# Side-chain substitutions in a minibinder for a MarR family regulator

The target was a MarR family transcriptional regulator from Bacillota.

Target sequence: MYSRGGIYHLMAKVSHKNFLYGFSILKKENLHPGQMPLLALLWKEEGLSQRELAKRLDIKPSTLNVMIGRLEKNGYIRKEHDPNDQRRSLIYFTAEGRTVCGKMKKKFSEFRDVIMDNFSEEEKEELCRLLQKFCDCLDEQMKQSELRKDKEGNDA

Starting minibinder: GKIEEAISFAQENPVSPMVRYAAQQAIQAYEVIETEDEDGEITLEEAEEQLEILLEYIRDYLDDVDDPNDIKLLKLLEEATEDLLEDVRRRQ

Modelled complex:
């Protein structure tokens, strides 16, 4: 009954189509999806050390080093020595890197706008309400599961 | 197959959060493509194109990792994707 038009199947298909588009955009600018959390963090706060970036991103320093190397090679970021500790490098956008990152943010925003322009305001409001209801139901189910575990553990 | 092996490996072995996220995205994409191909919802040409994109996605992560578990999981996903792609190409 739900194999083709089921709600969960459609949610997976929407996610898949967003993945295809998002990756195609990033590849055109020599960017990789794994780098986007790093770029988003730099957009909010430049001048963090590699150690602080690795900690905030919850990745190994060696993995971050590869990411930074690739972005530096592409000319998107630069390193500066910390004036308070010359053994530390602080990470900044280059002018080109900030421009490219801003361009990407705009492209993703414009894509979402183009898609959403196919919906009436009423349809957008209803979609938001239904998706939020879905989230709320999942949150409640997880709370009920935890309460049942507590009751079962106390029955002894 | 190789996709089930990748899922089992991810459940039993630690990988970086970045690779865990990448693997989740790749597995979902693989399963959508496979299902739509089996159901006749996409053409063989569409399936081939999407599998080529997925393969490039996986390979880009392989270029950026050095942890043995990260590499192993991504290689399993690469192999699963290559096998399905070869099957799709053969049926054209």

All structures and binding changes described here were predicted by computation, not measured.

## The target's His16 patch and nearby basic residues

Trial 1 changed the binder's glutamate 41 to tyrosine, and it ranked worse than the starting design, which remained the template (the best design so far). From its loop, Glu41 had formed salt bridges with the target's Arg4 and Lys13. The variant could not be placed confidently on the target, but losing a negative charge beside these basic residues was a plausible cause.

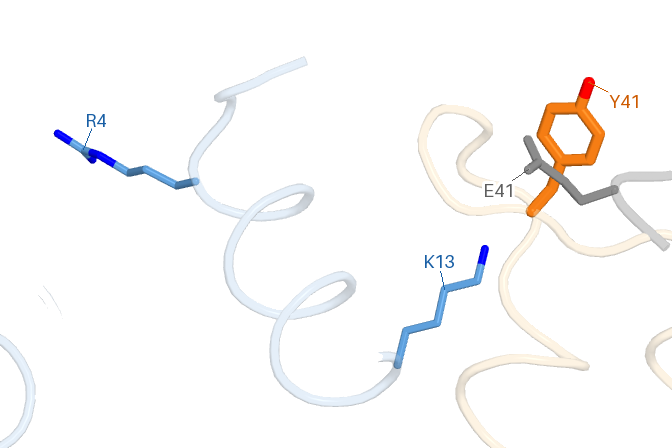
Binder glutamate 41 to tyrosine, with the old side chain in gray, the new one in orange, and target Arg4 and Lys13 in blue. Throughout, dashed lines are the polar contacts of just the one model drawn; only those that persist from model to model count as bonds in the text.

In trial 2, glutamine 50 to tyrosine was disfavored by the calculation. Gln50, in the binder's third helix, had hydrogen-bonded to target His16 and rested against Leu20. No reliable complex emerged with tyrosine, whose rigid ring may have been unable to put a polar group where the flexible amide had reached.

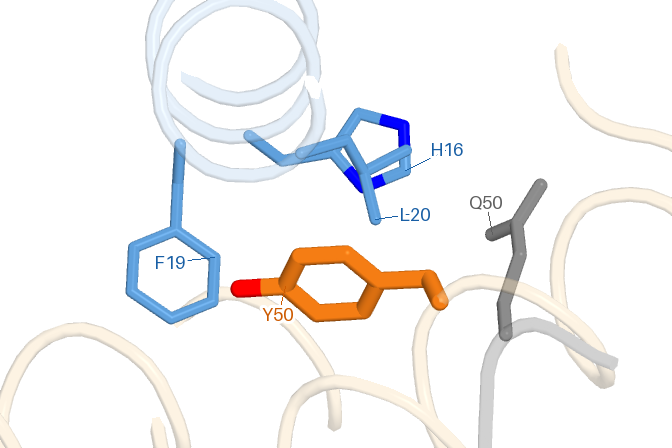
Binder glutamine 50 to tyrosine, with target His16, Phe19 and Leu20.

Trial 3, aspartate 39 to glycine, ranked worse. Asp39, in the binder's second helix, had only grazed target Arg4, and the variant's placement was uncertain. The contacts explained little, although glycine both removes the charge and tends to loosen a helix.

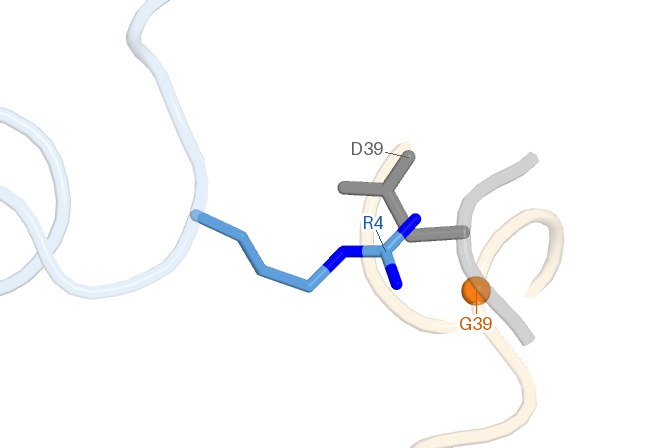
Binder aspartate 39 to glycine, beside target Arg4.

Trial 4 changed alanine 29 to asparagine, which ranked far better and was carried into the template. Ala29, in the binder's second helix, had touched only Phe19 of the target. Asparagine kept that contact while packing against target His16 and hydrogen-bonding to it, so a compact amide seemed well matched to this partly polar, partly aromatic spot. Farther away, binder Asp60 gained a backbone hydrogen bond to target Arg70, and binder Asp64 left target Val66 and hydrogen-bonded to His32.

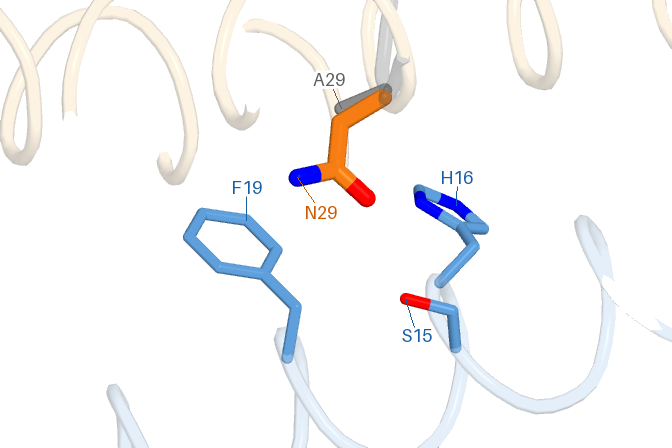
Binder alanine 29 to asparagine, with target Ser15, His16 and Phe19.

## Along the binder's second and third helices

The calculation disfavored trial 5, proline 17 to alanine. Either residue only brushed target Asp58, and new packing elsewhere, including binder Gln28 against target Ala12, did not explain the decline. Proline may have mattered more for shaping the start of the binder's second helix.

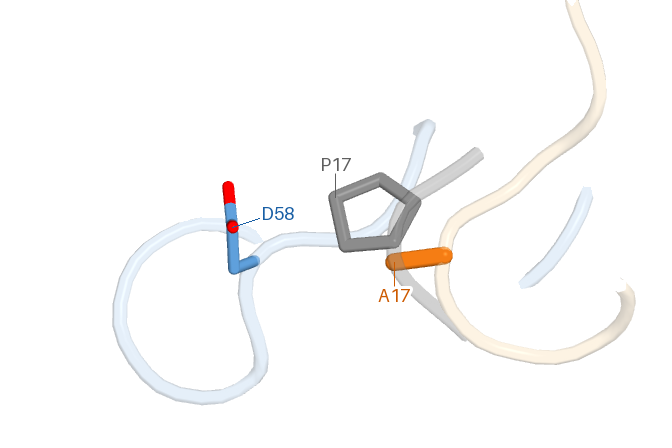
Binder proline 17 to alanine, near target Asp58.

Trial 6, threonine 35 to arginine, ranked about the same and was not kept. In the binder's second helix, Thr35 had leaned on target Arg4, whereas arginine lay against target His9 and hydrogen-bonded to it. Binder Gln28 also gained a hydrogen bond to target Ser15, but losses such as the bond from binder Asp60 to target Arg70 may have offset these gains.

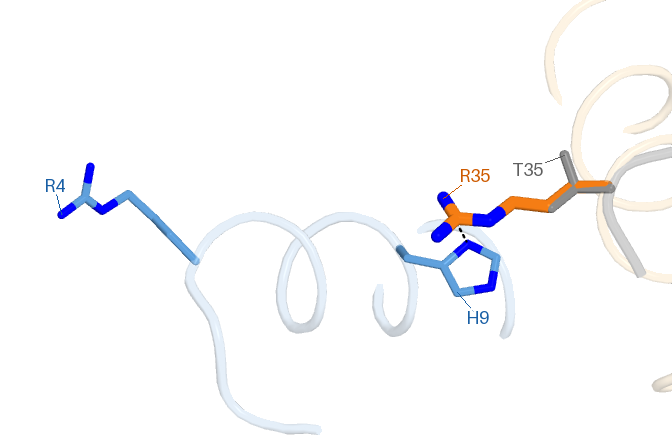
Binder threonine 35 to arginine, with target Arg4 and His9.

In trial 7, tyrosine 57 to proline ranked far worse. The binder's Tyr57 had nestled against target Phe19, Phe23 and Pro33. Proline still met the phenylalanines but missed Pro33, while binder Ile53 lost target Phe19 and binder Asp60 lost its salt bridge to target Lys27. Besides covering less hydrophobic surface, proline lacks the backbone NH that a helix needs, so it probably distorted the third helix.

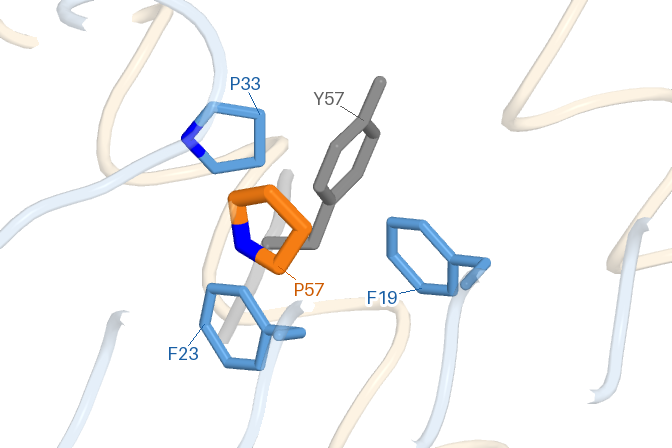
Binder tyrosine 57 to proline, with target Phe19, Phe23 and Pro33.

Trial 8 changed glutamate 36 to valine and was strongly disfavored by the calculation. Glu36, in the binder's second helix, had made a salt bridge with target Lys13, and no trustworthy arrangement was predicted for the variant. Loss of the charge pair was a likely reason, perhaps compounded by valine's low helix propensity.

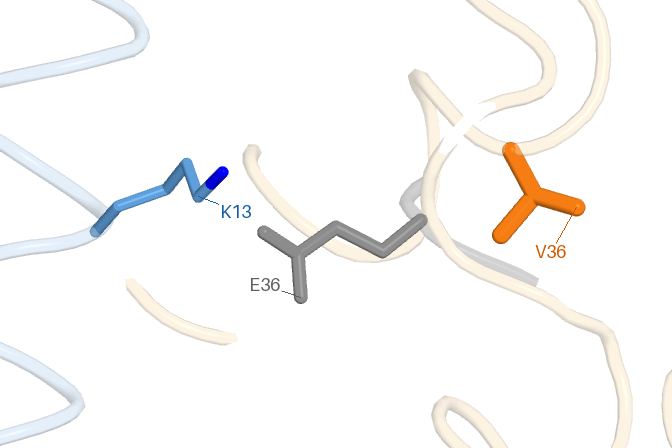
Binder glutamate 36 to valine, beside target Lys13.

## Around the target's His32 and Arg70

Trial 9, tyrosine 61 to glutamine, ranked worse. From the binder's third helix, Tyr61 had lain against target His32 and Gly34 and hydrogen-bonded to the glycine's backbone. Glutamine hardly reached either, and the salt bridges from binder Glu41 to target Lys13 and from binder Asp60 to target Lys27 disappeared. A broad ring probably covered the backbone exposed at the glycine better than a slender amide could.

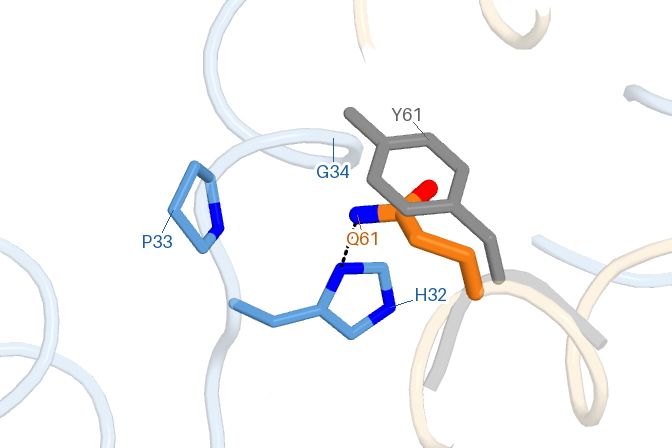
Binder tyrosine 61 to glutamine, with target His32, Pro33 and Gly34.

In trial 10, aspartate 64 to glutamate left the ranking essentially unchanged, and the template stayed as it was. Both acids, in the binder's third helix, formed a salt bridge with target Arg70. The longer one exchanged contact with target His32 for a hydrogen bond to Gln35, and binder Asp60 lost its backbone bond to Arg70. This looked like an even trade of polar partners.

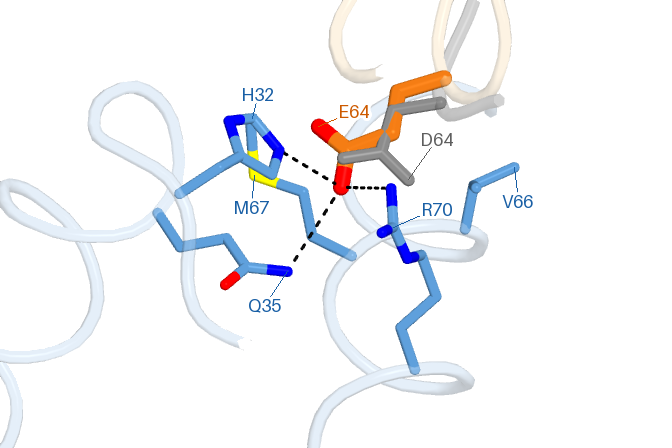
Binder aspartate 64 to glutamate, with target His32, Gln35, Val66, Met67 and Arg70.

Trial 11 changed aspartate 60 to tyrosine, which ranked about level with the template and was not adopted. Asp60, also in the binder's third helix, had formed a salt bridge with target Lys27. Tyrosine gave that up, spreading over target His32, Gln35 and Arg70 and hydrogen-bonding to Gln35. Binder Asp63 gained a salt bridge to Arg70, while binder Asp64 lost its hydrogen bond to His32. Gains and losses apparently balanced.

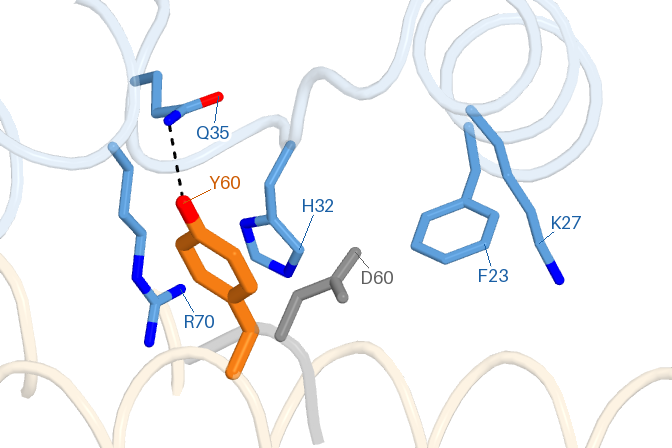
Binder aspartate 60 to tyrosine, with target Phe23, Lys27, His32, Gln35 and Arg70.

Trial 12, aspartate 64 to valine, was favored by the calculation, and Val64 joined Asn29 in the template. Where aspartate had engaged target His32 and Arg70, valine settled against target Thr63, Val66 and Met67, with a backbone hydrogen bond to Thr63. Covering this largely nonpolar patch was probably worth more than the salt bridge either acid had made. Other contacts shifted too: binder Met18 reached target Ile59, binder Tyr57 left target Phe23, and binder Asp60 lost its salt bridge to target Lys27.

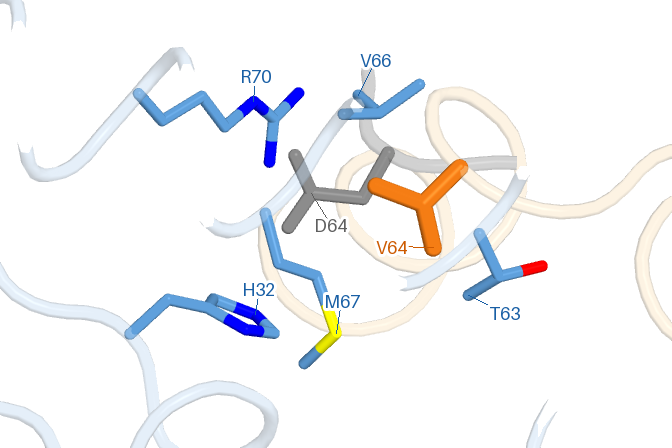
Binder aspartate 64 to valine, with target His32, Thr63, Val66, Met67 and Arg70.

## Beside the target's His16 and Phe19

In trial 13, asparagine 29 to tyrosine ranked far worse. The binder's Asn29 had fitted against target His16 and Phe19, hydrogen-bonding to the histidine. The variant had no dependable placement, but tyrosine was plausibly too large for a site that had accommodated alanine and asparagine.

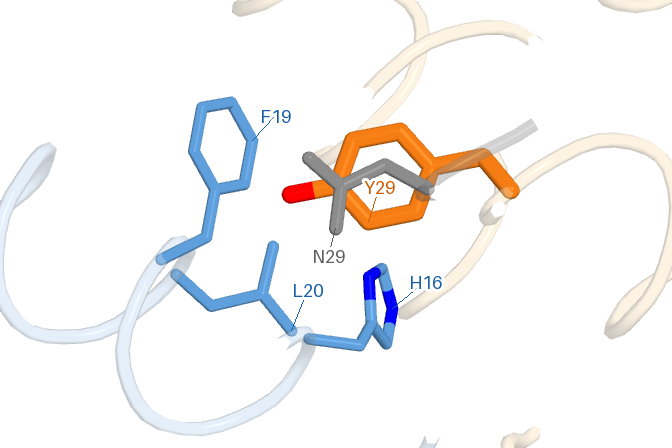
Binder asparagine 29 to tyrosine, overlaid on the template's pose, with target His16, Phe19 and Leu20.

Trial 14 changed asparagine 29 to leucine, and the calculation strongly disfavored it. Here too the complex was uncertain. Leucine is much closer to asparagine in size, but its side chain cannot hydrogen-bond to target His16. Taken with alanine and tyrosine, this suggested that the position needed both compactness and polarity.

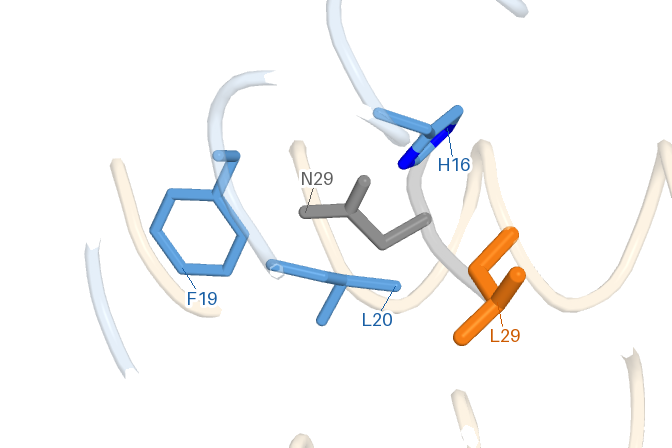
Binder asparagine 29 to leucine, with target His16, Phe19 and Leu20.

## Toward either end of the interface

Trial 15, aspartate 66 to histidine, ranked about the same and was set aside. Asp66, in a binder loop, had made a salt bridge with target Lys60 and a hydrogen bond to Ser62, whereas histidine simply rested on the serine. Those polar contacts may have contributed little, as is common where water competes for them.

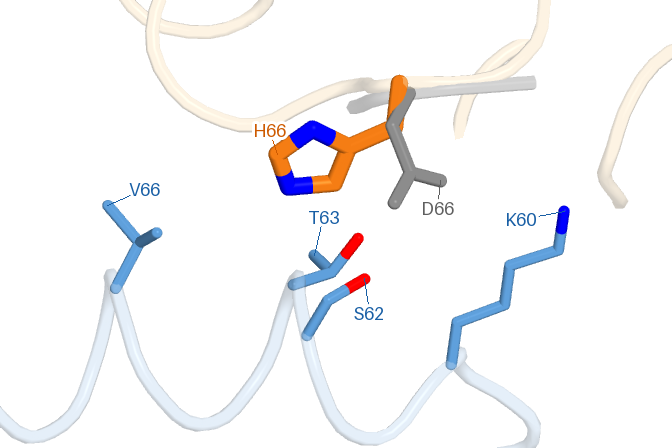
Binder aspartate 66 to histidine, with target Lys60, Ser62, Thr63 and Val66.

In trial 16, glutamate 38 to serine was neither favored nor disfavored, so the template kept glutamate. Glu38, in the binder's second helix, had formed a salt bridge with target Arg4, while serine found no consistent partner. That charge pair appeared dispensable, perhaps because other binder acids lay nearby.

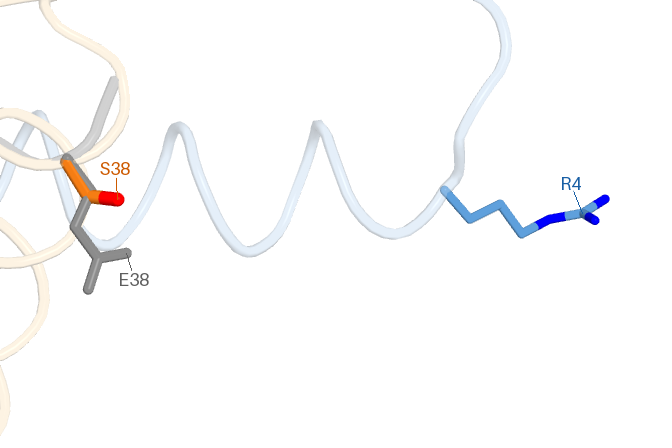
Binder glutamate 38 to serine, near target Arg4.

Trial 17 changed aspartate 60 to tyrosine, now alongside Val64, and it ranked better and became the template. In this setting, binder Asp60 had a hydrogen bond to target His32 and a salt bridge with Arg70. Tyrosine instead lay across target His32, Gly34, Gln35 and Arg70. Binder Tyr57 regained target Phe23, and binder Glu56 added a backbone hydrogen bond to His32.

Only Val64 distinguished this variant from that of trial 11, so the substitution's value depended on its neighbor. Possibly tyrosine cost less once the salt bridge to target Lys27 was already gone.

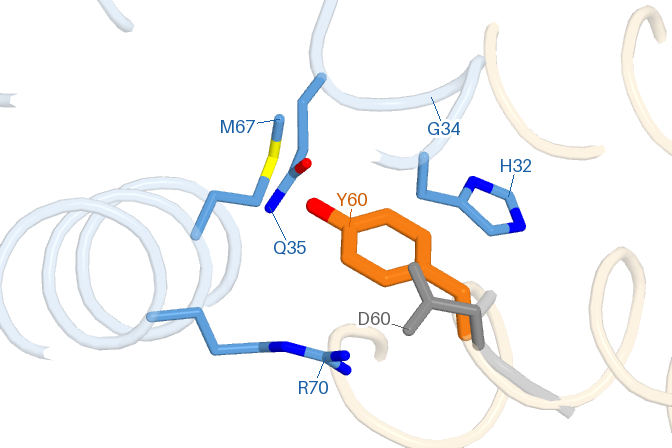
Binder aspartate 60 to tyrosine, with target His32, Gly34, Gln35, Met67 and Arg70.

Trial 18, threonine 35 to serine, made no appreciable difference to the ranking and was not retained. Both binder side chains only skimmed target His9, so threonine's extra methyl group seemed to add little.

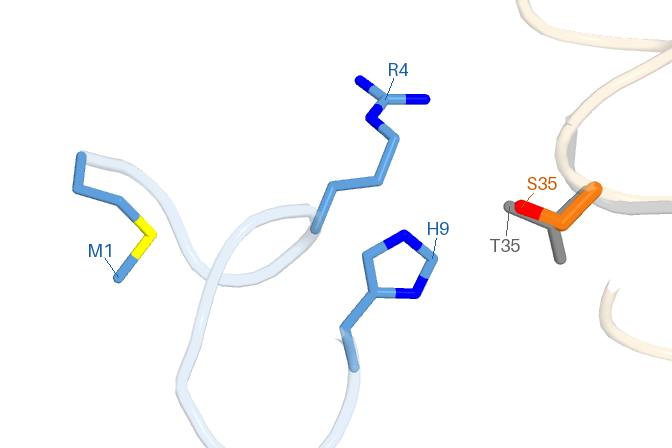
Binder threonine 35 to serine, with target Met1, Arg4 and His9.

## The interface as a whole

The best design came from trial 17 and ranked far better than the start, with a confidently predicted interface. It carried alanine 29 to asparagine, aspartate 60 to tyrosine and aspartate 64 to valine.

Final minibinder: GKIEEAISFAQENPVSPMVRYAAQQAIQNYEVIETEDEDGEITLEEAEEQLEILLEYIRYYLDVVDDPNDIKLLKLLEEATEDLLEDVRRRQ

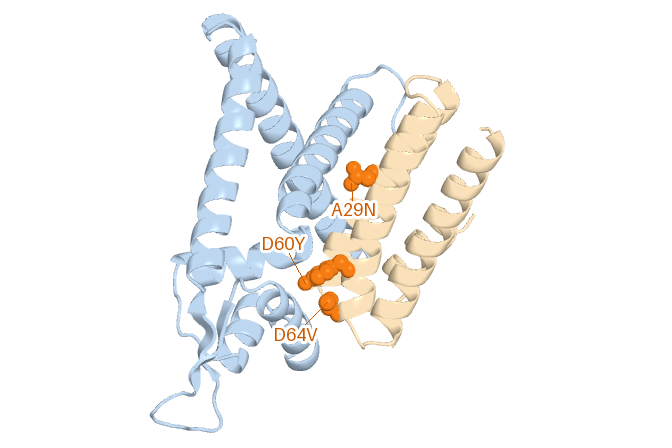
The final complex, with the target in pale blue, the binder in pale orange and the side chains that differ from the start as orange spheres.

For this target, the predictions favored a compact polar side chain at binder position 29, where asparagine joined binder Gln50 in hydrogen-bonding to target His16. Along the binder's third helix they favored aromatic and nonpolar coverage: Tyr57 on the target's Phe19, Phe23 and Pro33, Tyr61 over its His32 and Gly34, and Val64 against its Thr63, Val66 and Met67. Tyrosine at binder position 60 was favored only with that valine present. Acids were preferred at binder positions 36 and 41, facing target Lys13, and at 39, near target Arg4, while positions 35, 38 and 66 tolerated the substitutions tried.

The predictions argued against bulky or purely hydrophobic side chains at binder position 29, tyrosine at 50, proline at 57, glutamine at 61, alanine in place of Pro17, and giving up the acids at 36, 39 and 41.